The target was a Transposase IS200-like domain-containing protein from Bacteroidota.

Target sequence: MPQSLAKLYIHIIFHIKSTSVPIRKQDAHELYAYIGSIIKSAESIPIMINGMEDHIHILCALSKNISLAKLIEKIKSSSSKWIKGKDNYYHHFAWQGGYGGFSVSPSLHDKTTQYILKQEEHHRRLTFKEEYLLFLKEYNIQYDENYL

Starting binder sequence: SKEEAMKELIITIRIMVGFLVLSNGDLTEEEEEEFIGFWRELANIENLEQFKKLLERLIKAYEKLLKKSSPEEAVNVKFQLDYLKETYKEYFQ

Predicted starting complex, target first:
Amino acid sequence: MPQSLAKLYIHIIFHIKSTSVPIRKQDAHELYAYIGSIIKSAESIPIMINGMEDHIHILCALSKNISLAKLIEKIKSSSSKWIKGKDNYYHHFAWQGGYGGFSVSPSLHDKTTQYILKQEEHHRRLTFKEEYLLFLKEYNIQYDENYL
Amino acid sequence: SKEEAMKELIITIRIMVGFLVLSNGDLTEEEEEEFIGFWRELANIENLEQFKKLLERLIKAYEKLLKKSSPEEAVNVKFQLDYLKETYKEYFQ
């Protein structure tokens, strides 16, 4: 029986509405931990969650058993409810509608990636960041490098 | 099979370790070198016994990092450590 070996790695960005109160720095890590628990409950793997007062970045491995749209809906609805219940400061908290900046790195031609890899391995002068980005491209892992 | 699963697990772990190295502001230069070393060693795993031993070392390194992590950095270290421990338990216990 063939196994599915592919995972879908997703970089998701949510912004708050312009009318929403900003996320306070002291609350951010607890919010990120809560979002991580939501991702786990969807049989998905949280890898990294970061953000600023007006947005968050989520990197996760999406389970084959849930759609991206459904995961995003779960994250937004549950986290909004959770943070509103945390403190009255958040009574008017709101995520902006839609996926607000969902980004996917462009794919590269496999032939070009292999050629670059061979040349750079021969020279052995890659920075780790360059080496890591080549690894991601080799396995077709989509990631917007603007958020690295 | 366990070997096919191992290959996909290694890819996920290398994604995690790479992002740790590039984004975690609490790492010293020595810790960066250590985690880069793990990232490269993972590419050379040939069998389950090698994977088990490397995973044990990696878990210990993550536990040490978690103890000194700022609250914000600790969240992401914990996500990754939880995955490593769950993987170890599932495949090697």

Every structure and every outcome below was computed by a structure prediction model; none was measured in an assay.

### Step 1

Three changes were made to the starting design: Phe19 to Ala, Trp39 to Phe and Phe79 to Leu. Phe19, on helix 1, packed on the target's Met48, Leu59, Tyr132, Tyr143 and Leu148. Trp39, on helix 2, lay against the target's Phe128, Glu131, Tyr132 and Phe135. Phe79, on helix 4, covered the target's Ala33, Gly36, Pro46 and Ile49.

Phe19 to Ala, Trp39 to Phe, Phe79 to Leu — predicted call: no real difference. The starting design remained the incumbent. Ala19 kept only Met48, and Leu79 kept Pro46 and Ile49, while Phe39 held all of the tryptophan's partners, probably because it was still a large aromatic. The separate effects could not be untangled.

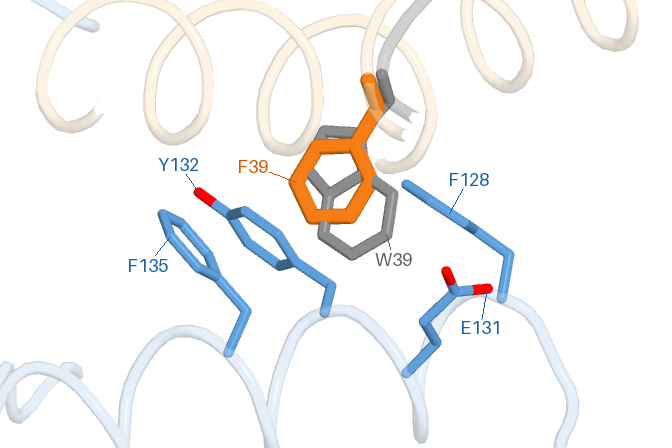
Trp39 to Phe (old side chain gray, new one orange) beside the target's Phe128, Glu131, Tyr132 and Phe135 (blue). Throughout, dashed lines are the polar contacts of just the one model drawn; the text goes by what most predictions agree on, which may be fewer bonds.

### Step 2

The changes were Glu72 to Leu, Asn76 to Phe and Phe79 to Met, all on helix 4. Glu72 made only slight contact with the target's His29. The Asn76 side chain packed on Met48 and hydrogen-bonded to the backbone of Ile49 and to Asn50. Phe79 packed as before on Ala33, Gly36, Pro46 and Ile49.

The triple mutant was predicted to bind the target far less avidly than the incumbent, which stayed in place. The model gave no trustworthy placement, so new contacts could not be read. One likely factor was position 76, since a phenylalanine side chain cannot form hydrogen bonds like those of Asn76, but the three changes were not separated.

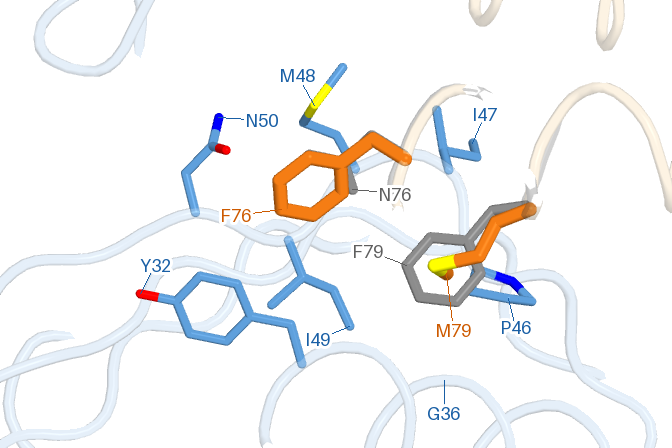
Asn76 to Phe and Phe79 to Met, with the variant laid onto the earlier design's pose, near the target's Gly36, Pro46, Met48, Ile49 and Asn50.

### Step 3

Glu4 to Ala and Met16 to Trp fell on helix 1, and Val75 to Ile on helix 4. Glu4 had no lasting contact with the target. Met16 packed on the target's Ile47, and Val75 on its His29, Tyr32 and Ala33.

With these three changes in the binder, the model expected it to bind the target much worse. The incumbent stood. Again the complex was not placed reliably. The bulk of tryptophan at position 16 may have been hard to fit, though Val75 to Ile could also have contributed.

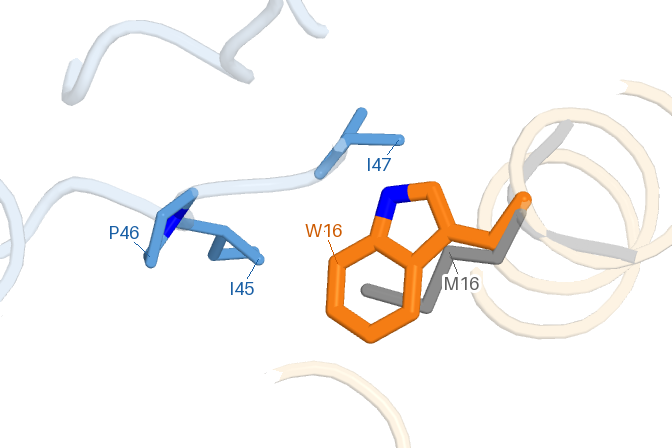
Met16 to Trp, with the variant laid onto the earlier design's pose, near the target's Ile45, Pro46 and Ile47.

### Step 4

Two helix 4 changes were combined: Glu72 to Thr and Phe79 to Tyr. In the incumbent, Glu72 grazed the target's His29, and Phe79 packed on Ala33, Gly36, Pro46 and Ile49.

In the event of both changes, affinity for the target was predicted to fall sharply, and the incumbent was kept. No dependable contacts emerged. Tyrosine is phenylalanine plus a polar hydroxyl, which may have suited this largely nonpolar patch poorly; the part played by Thr72 is unknown.

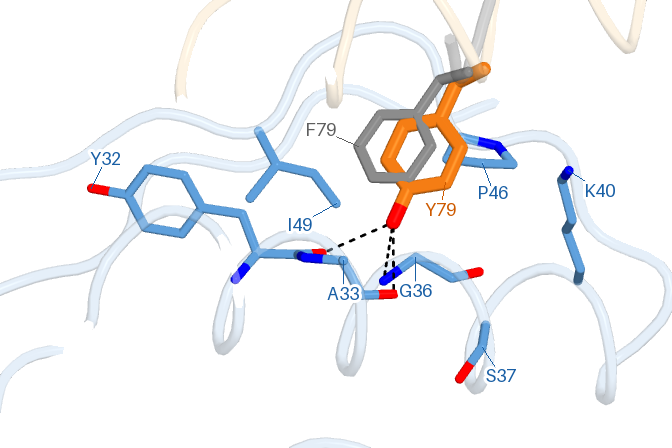
Phe79 to Tyr near the target's Tyr32, Ala33, Gly36, Pro46 and Ile49.

### Step 5

Ile15 to Leu was tested alone. Ile15 sat on helix 1, packing on the target's Tyr9, Ile47, Phe135 and Ile141, while its backbone hydrogen-bonded to Tyr132.

The predicted grip of the Leu15 variant on the target neither tightened nor loosened appreciably, and the incumbent was unchanged. Leu15 kept all those contacts and added Leu59. The two side chains are equally large and equally nonpolar, which probably explains the tie.

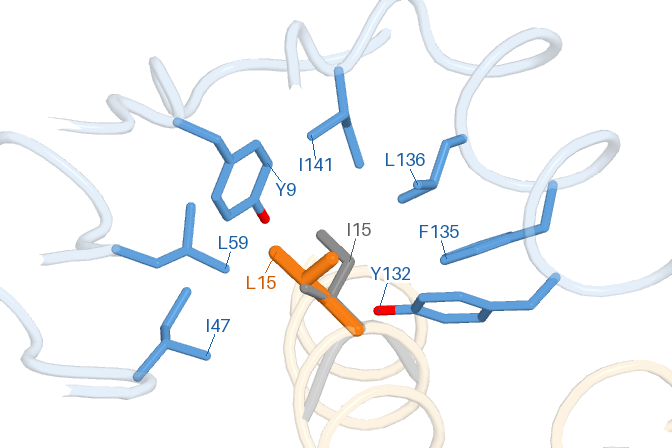
Ile15 to Leu near the target's Tyr9, Ile47, Leu59, Tyr132, Phe135 and Ile141.

### Step 6

Two helix 1 changes came together: Glu8 to Gln and Phe19 to Glu. Glu8 packed on the target's Lys7. Phe19 lay among the target's Met48, Leu59, Tyr132, Tyr143 and Leu148.

Glu8 to Gln, Phe19 to Glu — predicted call: far worse. The incumbent held. The new pose was too uncertain to yield contacts. A negative charge placed among mostly nonpolar and aromatic residues was a likely cause, although Gln8 also gave up a charge near a lysine.

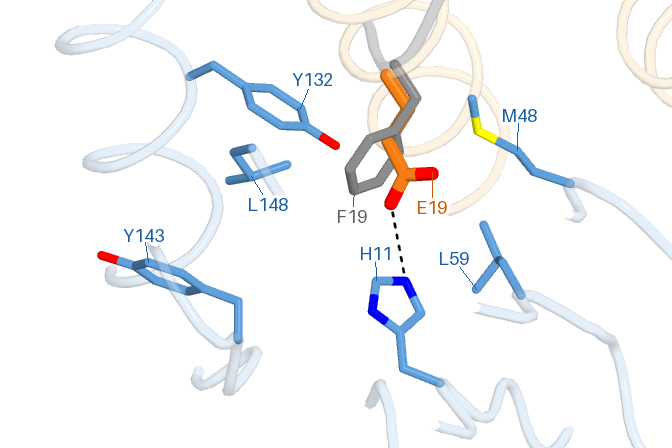
Phe19 to Glu near the target's Met48, Leu59, Tyr132, Tyr143 and Leu148.

### Step 7

Glu72 to Ala and Asn76 to Gly were both on helix 4. Glu72 had only its marginal touch on the target's His29, whereas Asn76 packed on Met48 and hydrogen-bonded to the backbone of Ile49 and to Asn50.

The double mutant was predicted to bind the target far less avidly than the incumbent, which was retained. Its pose could not be trusted in detail. Glycine has no side chain with which to replace the asparagine's hydrogen bonds, a plausible reason, though the pair was never split.

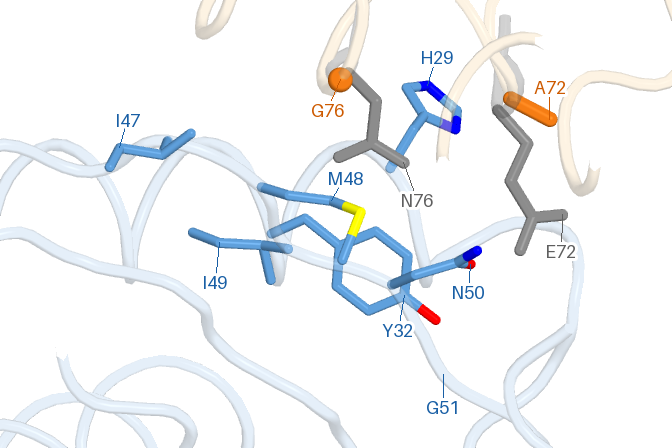
Asn76 to Gly and Glu72 to Ala near the target's His29, Met48, Ile49 and Asn50.

### Step 8

Ile15 to Val was tested alone on helix 1. As before, Ile15 packed on the target's Tyr9, Ile47, Phe135 and Ile141, with a backbone hydrogen bond to Tyr132.

Given valine at position 15, the binder was expected to bind the target worse. The incumbent stayed. Val15 kept Tyr9, Phe135 and the backbone bond but lost Ile47 and Ile141; elsewhere, the binder's Pro71 let go of the target's His29. Valine is smaller than isoleucine, so it probably filled the site less well.

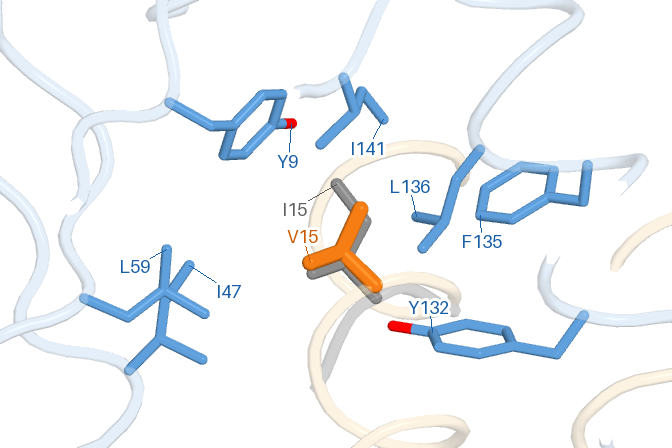
Ile15 to Val near the target's Tyr9, Ile47, Tyr132, Phe135 and Ile141.

### Step 9

Phe19 to Ala, on helix 1, was joined by Asn24 to Phe, in the loop that follows. Phe19 packed on the target's Met48, Leu59, Tyr132, Tyr143 and Leu148. Asn24 had no steady contact with the target.

In the event of this pair, affinity for the target was predicted to increase, and the double mutant became the incumbent. Ala19 now made a backbone hydrogen bond to Tyr132, while Phe24 still touched nothing steadily. Elsewhere, the binder's Ser23 packed on Met48 and its Glu86 formed a salt bridge with Lys40. That pairing of opposite charges may have helped, but the contacts did not clearly explain the gain or divide it between the changes.

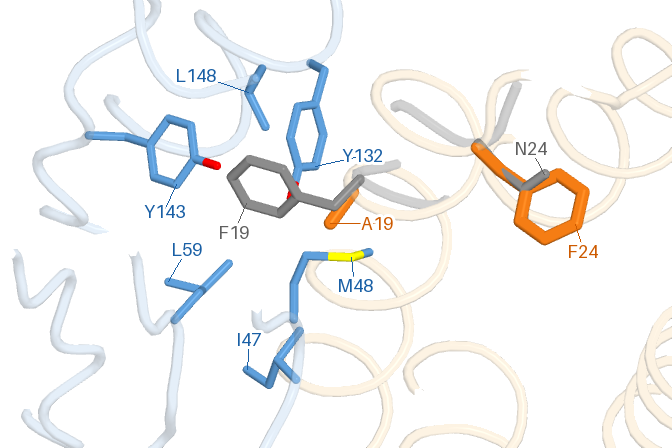
Phe19 to Ala and Asn24 to Phe near the target's Met48, Leu59, Tyr132, Tyr143 and Leu148.

### Step 10

The new incumbent received Ile11 to Phe and Val21 to Ile on helix 1, and Tyr83 to Phe on helix 4. Ile11 packed on the target's Tyr9 and Tyr139, Val21 on its Phe128, and Tyr83 on its Ile45.

The predicted grip of this triple variant on the target tightened, and it became the incumbent. Phe11 reached Met1, Leu5, Tyr9, Phe135, Tyr139 and Ile141; Ile21 and Phe83 kept their predecessors' partners. The larger aromatic surface at position 11 was the most visible difference, though the credit remained shared.

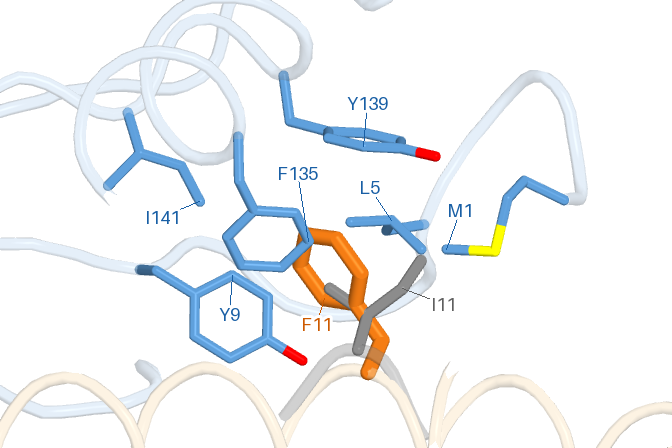
Ile11 to Phe near the target's Met1, Leu5, Tyr9, Phe135, Tyr139 and Ile141.

### Step 11

Phe11 to Val, on helix 1, was combined with Asn76 to Asp and Phe83 to Trp on helix 4. Phe11 had the broad contacts just described, Asn76 its packing on Met48 and hydrogen bonds to Ile49 and Asn50, and Phe83 its packing on Ile45.

Phe11 to Val, Asn76 to Asp, Phe83 to Trp — predicted call: far worse. The incumbent from step 10 stayed. No reliable contacts could be assigned. Valine offers much less surface than phenylalanine, which may have mattered, but the other two changes could equally be responsible.

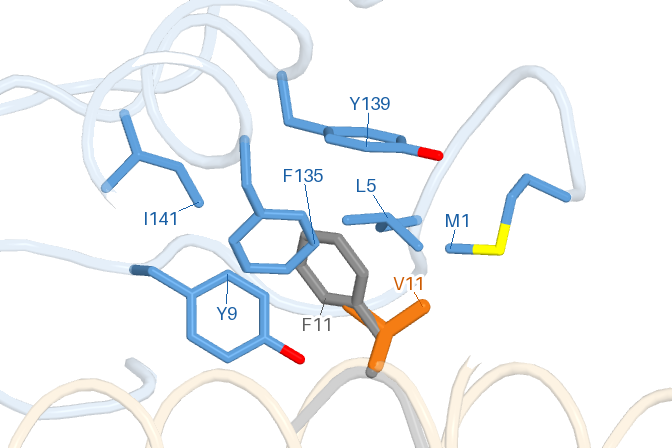
Phe11 to Val, with the variant laid onto the earlier design's pose, near the target's Met1, Leu5, Tyr9, Phe135, Tyr139 and Ile141.

### Step 12

Glu8 to Ile and Met16 to Val, on helix 1, accompanied Trp39 to Asn on helix 2. Glu8 lightly brushed the target's Ala6, Lys7 and Tyr9; Met16 packed on Ile47; Trp39 packed on Phe128, Glu131, Tyr132 and Phe135.

The triple mutant was predicted to bind the target less avidly than the incumbent, which was kept. The pose shifted. Val16 still met Ile47, but Asn39 had no steady partner, and Ile15 and Leu22 lost part of their packing while Phe11 gained Pro106. Small, polar asparagine was probably a poor stand-in for tryptophan, although the changes were not isolated.

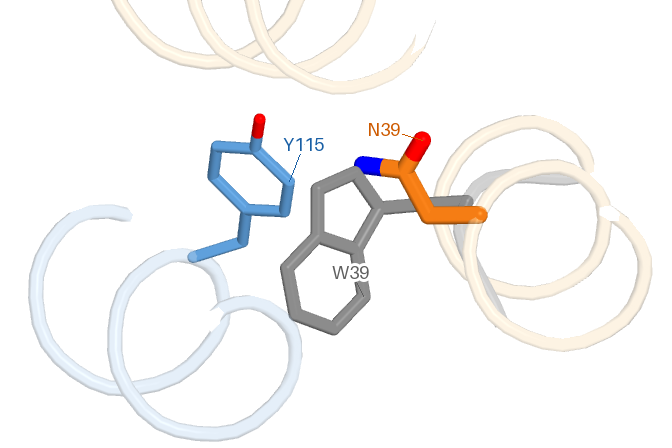
Trp39 to Asn, with the old binder laid onto the new pose, near the target's Tyr115.

### Step 13

Met16 to Phe was tested alone. Met16, on helix 1, packed on the target's Ile47.

With phenylalanine at position 16, the binder was expected to bind the target much worse, and the incumbent remained. Phe16 still packed on Ile47; the binder's Leu22 lost the target's Leu148. These contacts did not account for so large a drop.

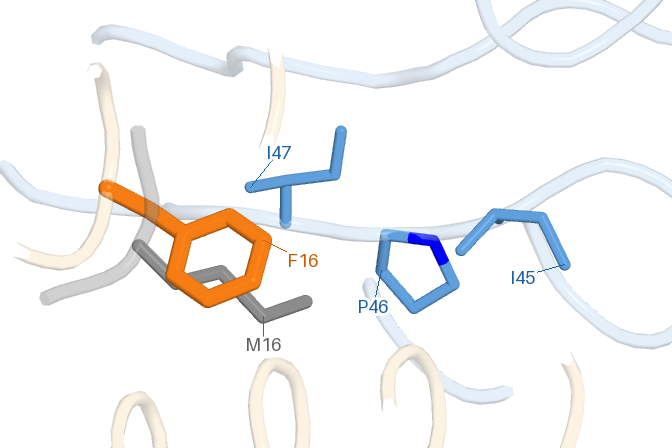
Met16 to Phe near the target's Ile45, Pro46 and Ile47.

### Step 14

Ile15 to Val and Ala19 to Leu, on helix 1, were combined with Glu86 to Tyr on helix 4. Ile15 packed on the target's Tyr9, Ile47, Phe135 and Ile141 and made a backbone hydrogen bond to Tyr132, as did Ala19. Glu86 held its salt bridge with Lys40.

In the event of all three, affinity for the target was predicted to drop steeply. The incumbent stayed. Val15 kept Phe135 and its backbone bond, Leu19 gained packing on Met48, Tyr132 and Tyr143, and Tyr86 moved to Met1. Uncharged tyrosine could not replace the salt bridge, one probable cost among several.

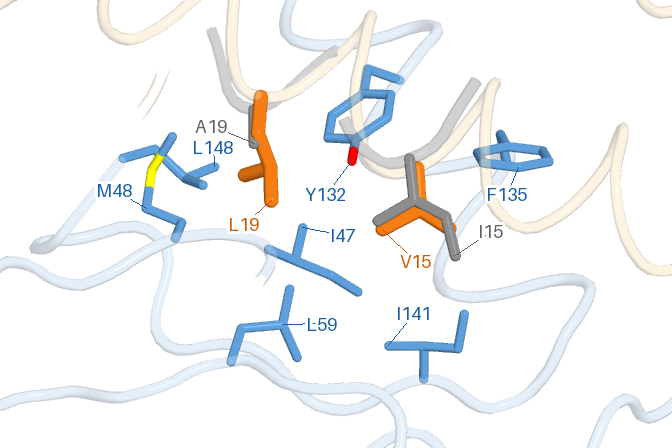
Ile15 to Val and Ala19 to Leu near the target's Ile47, Met48, Tyr132, Phe135 and Ile141.

### Step 15

Ser23 to Asn was tested alone, near the end of helix 1. Ser23 packed on the target's Met48.

The predicted grip of the Asn23 variant on the target tightened, and it became the incumbent. The Asn23 side chain packed on Met48 and Phe128 and hydrogen-bonded to the backbone of Phe128 and to Glu131. The pose also shifted: Arg14 formed a salt bridge with Asp110, Ile15 met His109 and Leu22 met Ile116, while Phe11 left Phe135, Tyr139 and Ile141. Asparagine's larger, polar side chain probably favored the new hydrogen bonds.

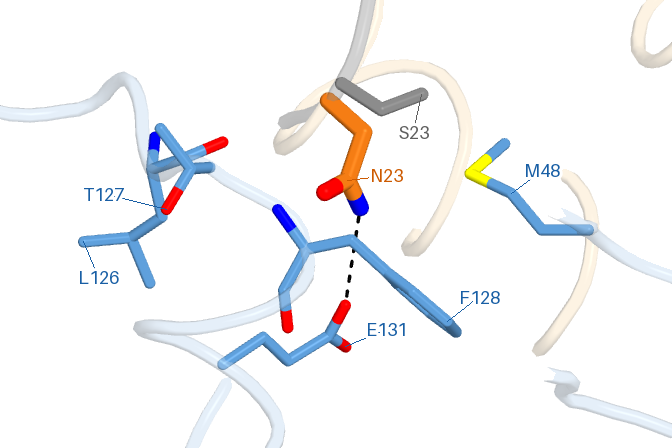
Ser23 to Asn, with the old binder laid onto the new pose, near the target's Met48, Leu126, Thr127, Phe128 and Glu131.

### Final design

The step 15 design was the overall best, predicted to bind far better than the starting design.

Final binder sequence: SKEEAMKELIFTIRIMVGALILNFGDLTEEEEEEFIGFWRELANIENLEQFKKLLERLIKAYEKLLKKSSPEEAVNVKFQLDFLKETYKEYFQ

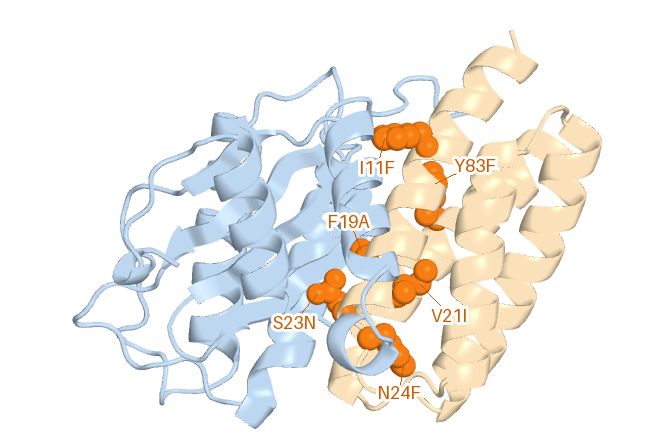
The whole final complex, with the target pale blue, the binder pale orange and the side chains that differ from the start shown as orange spheres.

### What this target wants from a binder

The predictions favored a nonpolar helix 1 face with polar contacts at its edges. Position 15 wanted a full-sized aliphatic: leucine matched isoleucine, while valine alone was worse. Methionine suited position 16, where phenylalanine alone was far worse. Position 19 tolerated alanine; glutamate appeared only in a much weaker pair. Asparagine at position 23 was the clearest single gain, and Arg14 found a partner in the target's Asp110. Phenylalanine at position 11 came with a gain, but its separate worth is unproven.

On helix 4, Asn76 hydrogen-bonded to the target's Ile49 backbone and Asn50, and every design that replaced it fared far worse, always alongside other changes. Phe79 filled a mostly nonpolar patch; leucine was tolerated in one combination, while methionine and tyrosine appeared only in much weaker ones. Phe83 packed on Ile45, and Glu86 suited the positive charge of Lys40.

On helix 2, the final model placed Ile36 and Trp39 against the target's Leu117, with Glu32 pairing with Arg124. An aromatic at position 39 looked safer than asparagine, though neither was tested alone. Glu29 lay near the target's Glu121, a like-charge pairing best avoided in principle, but never tested here.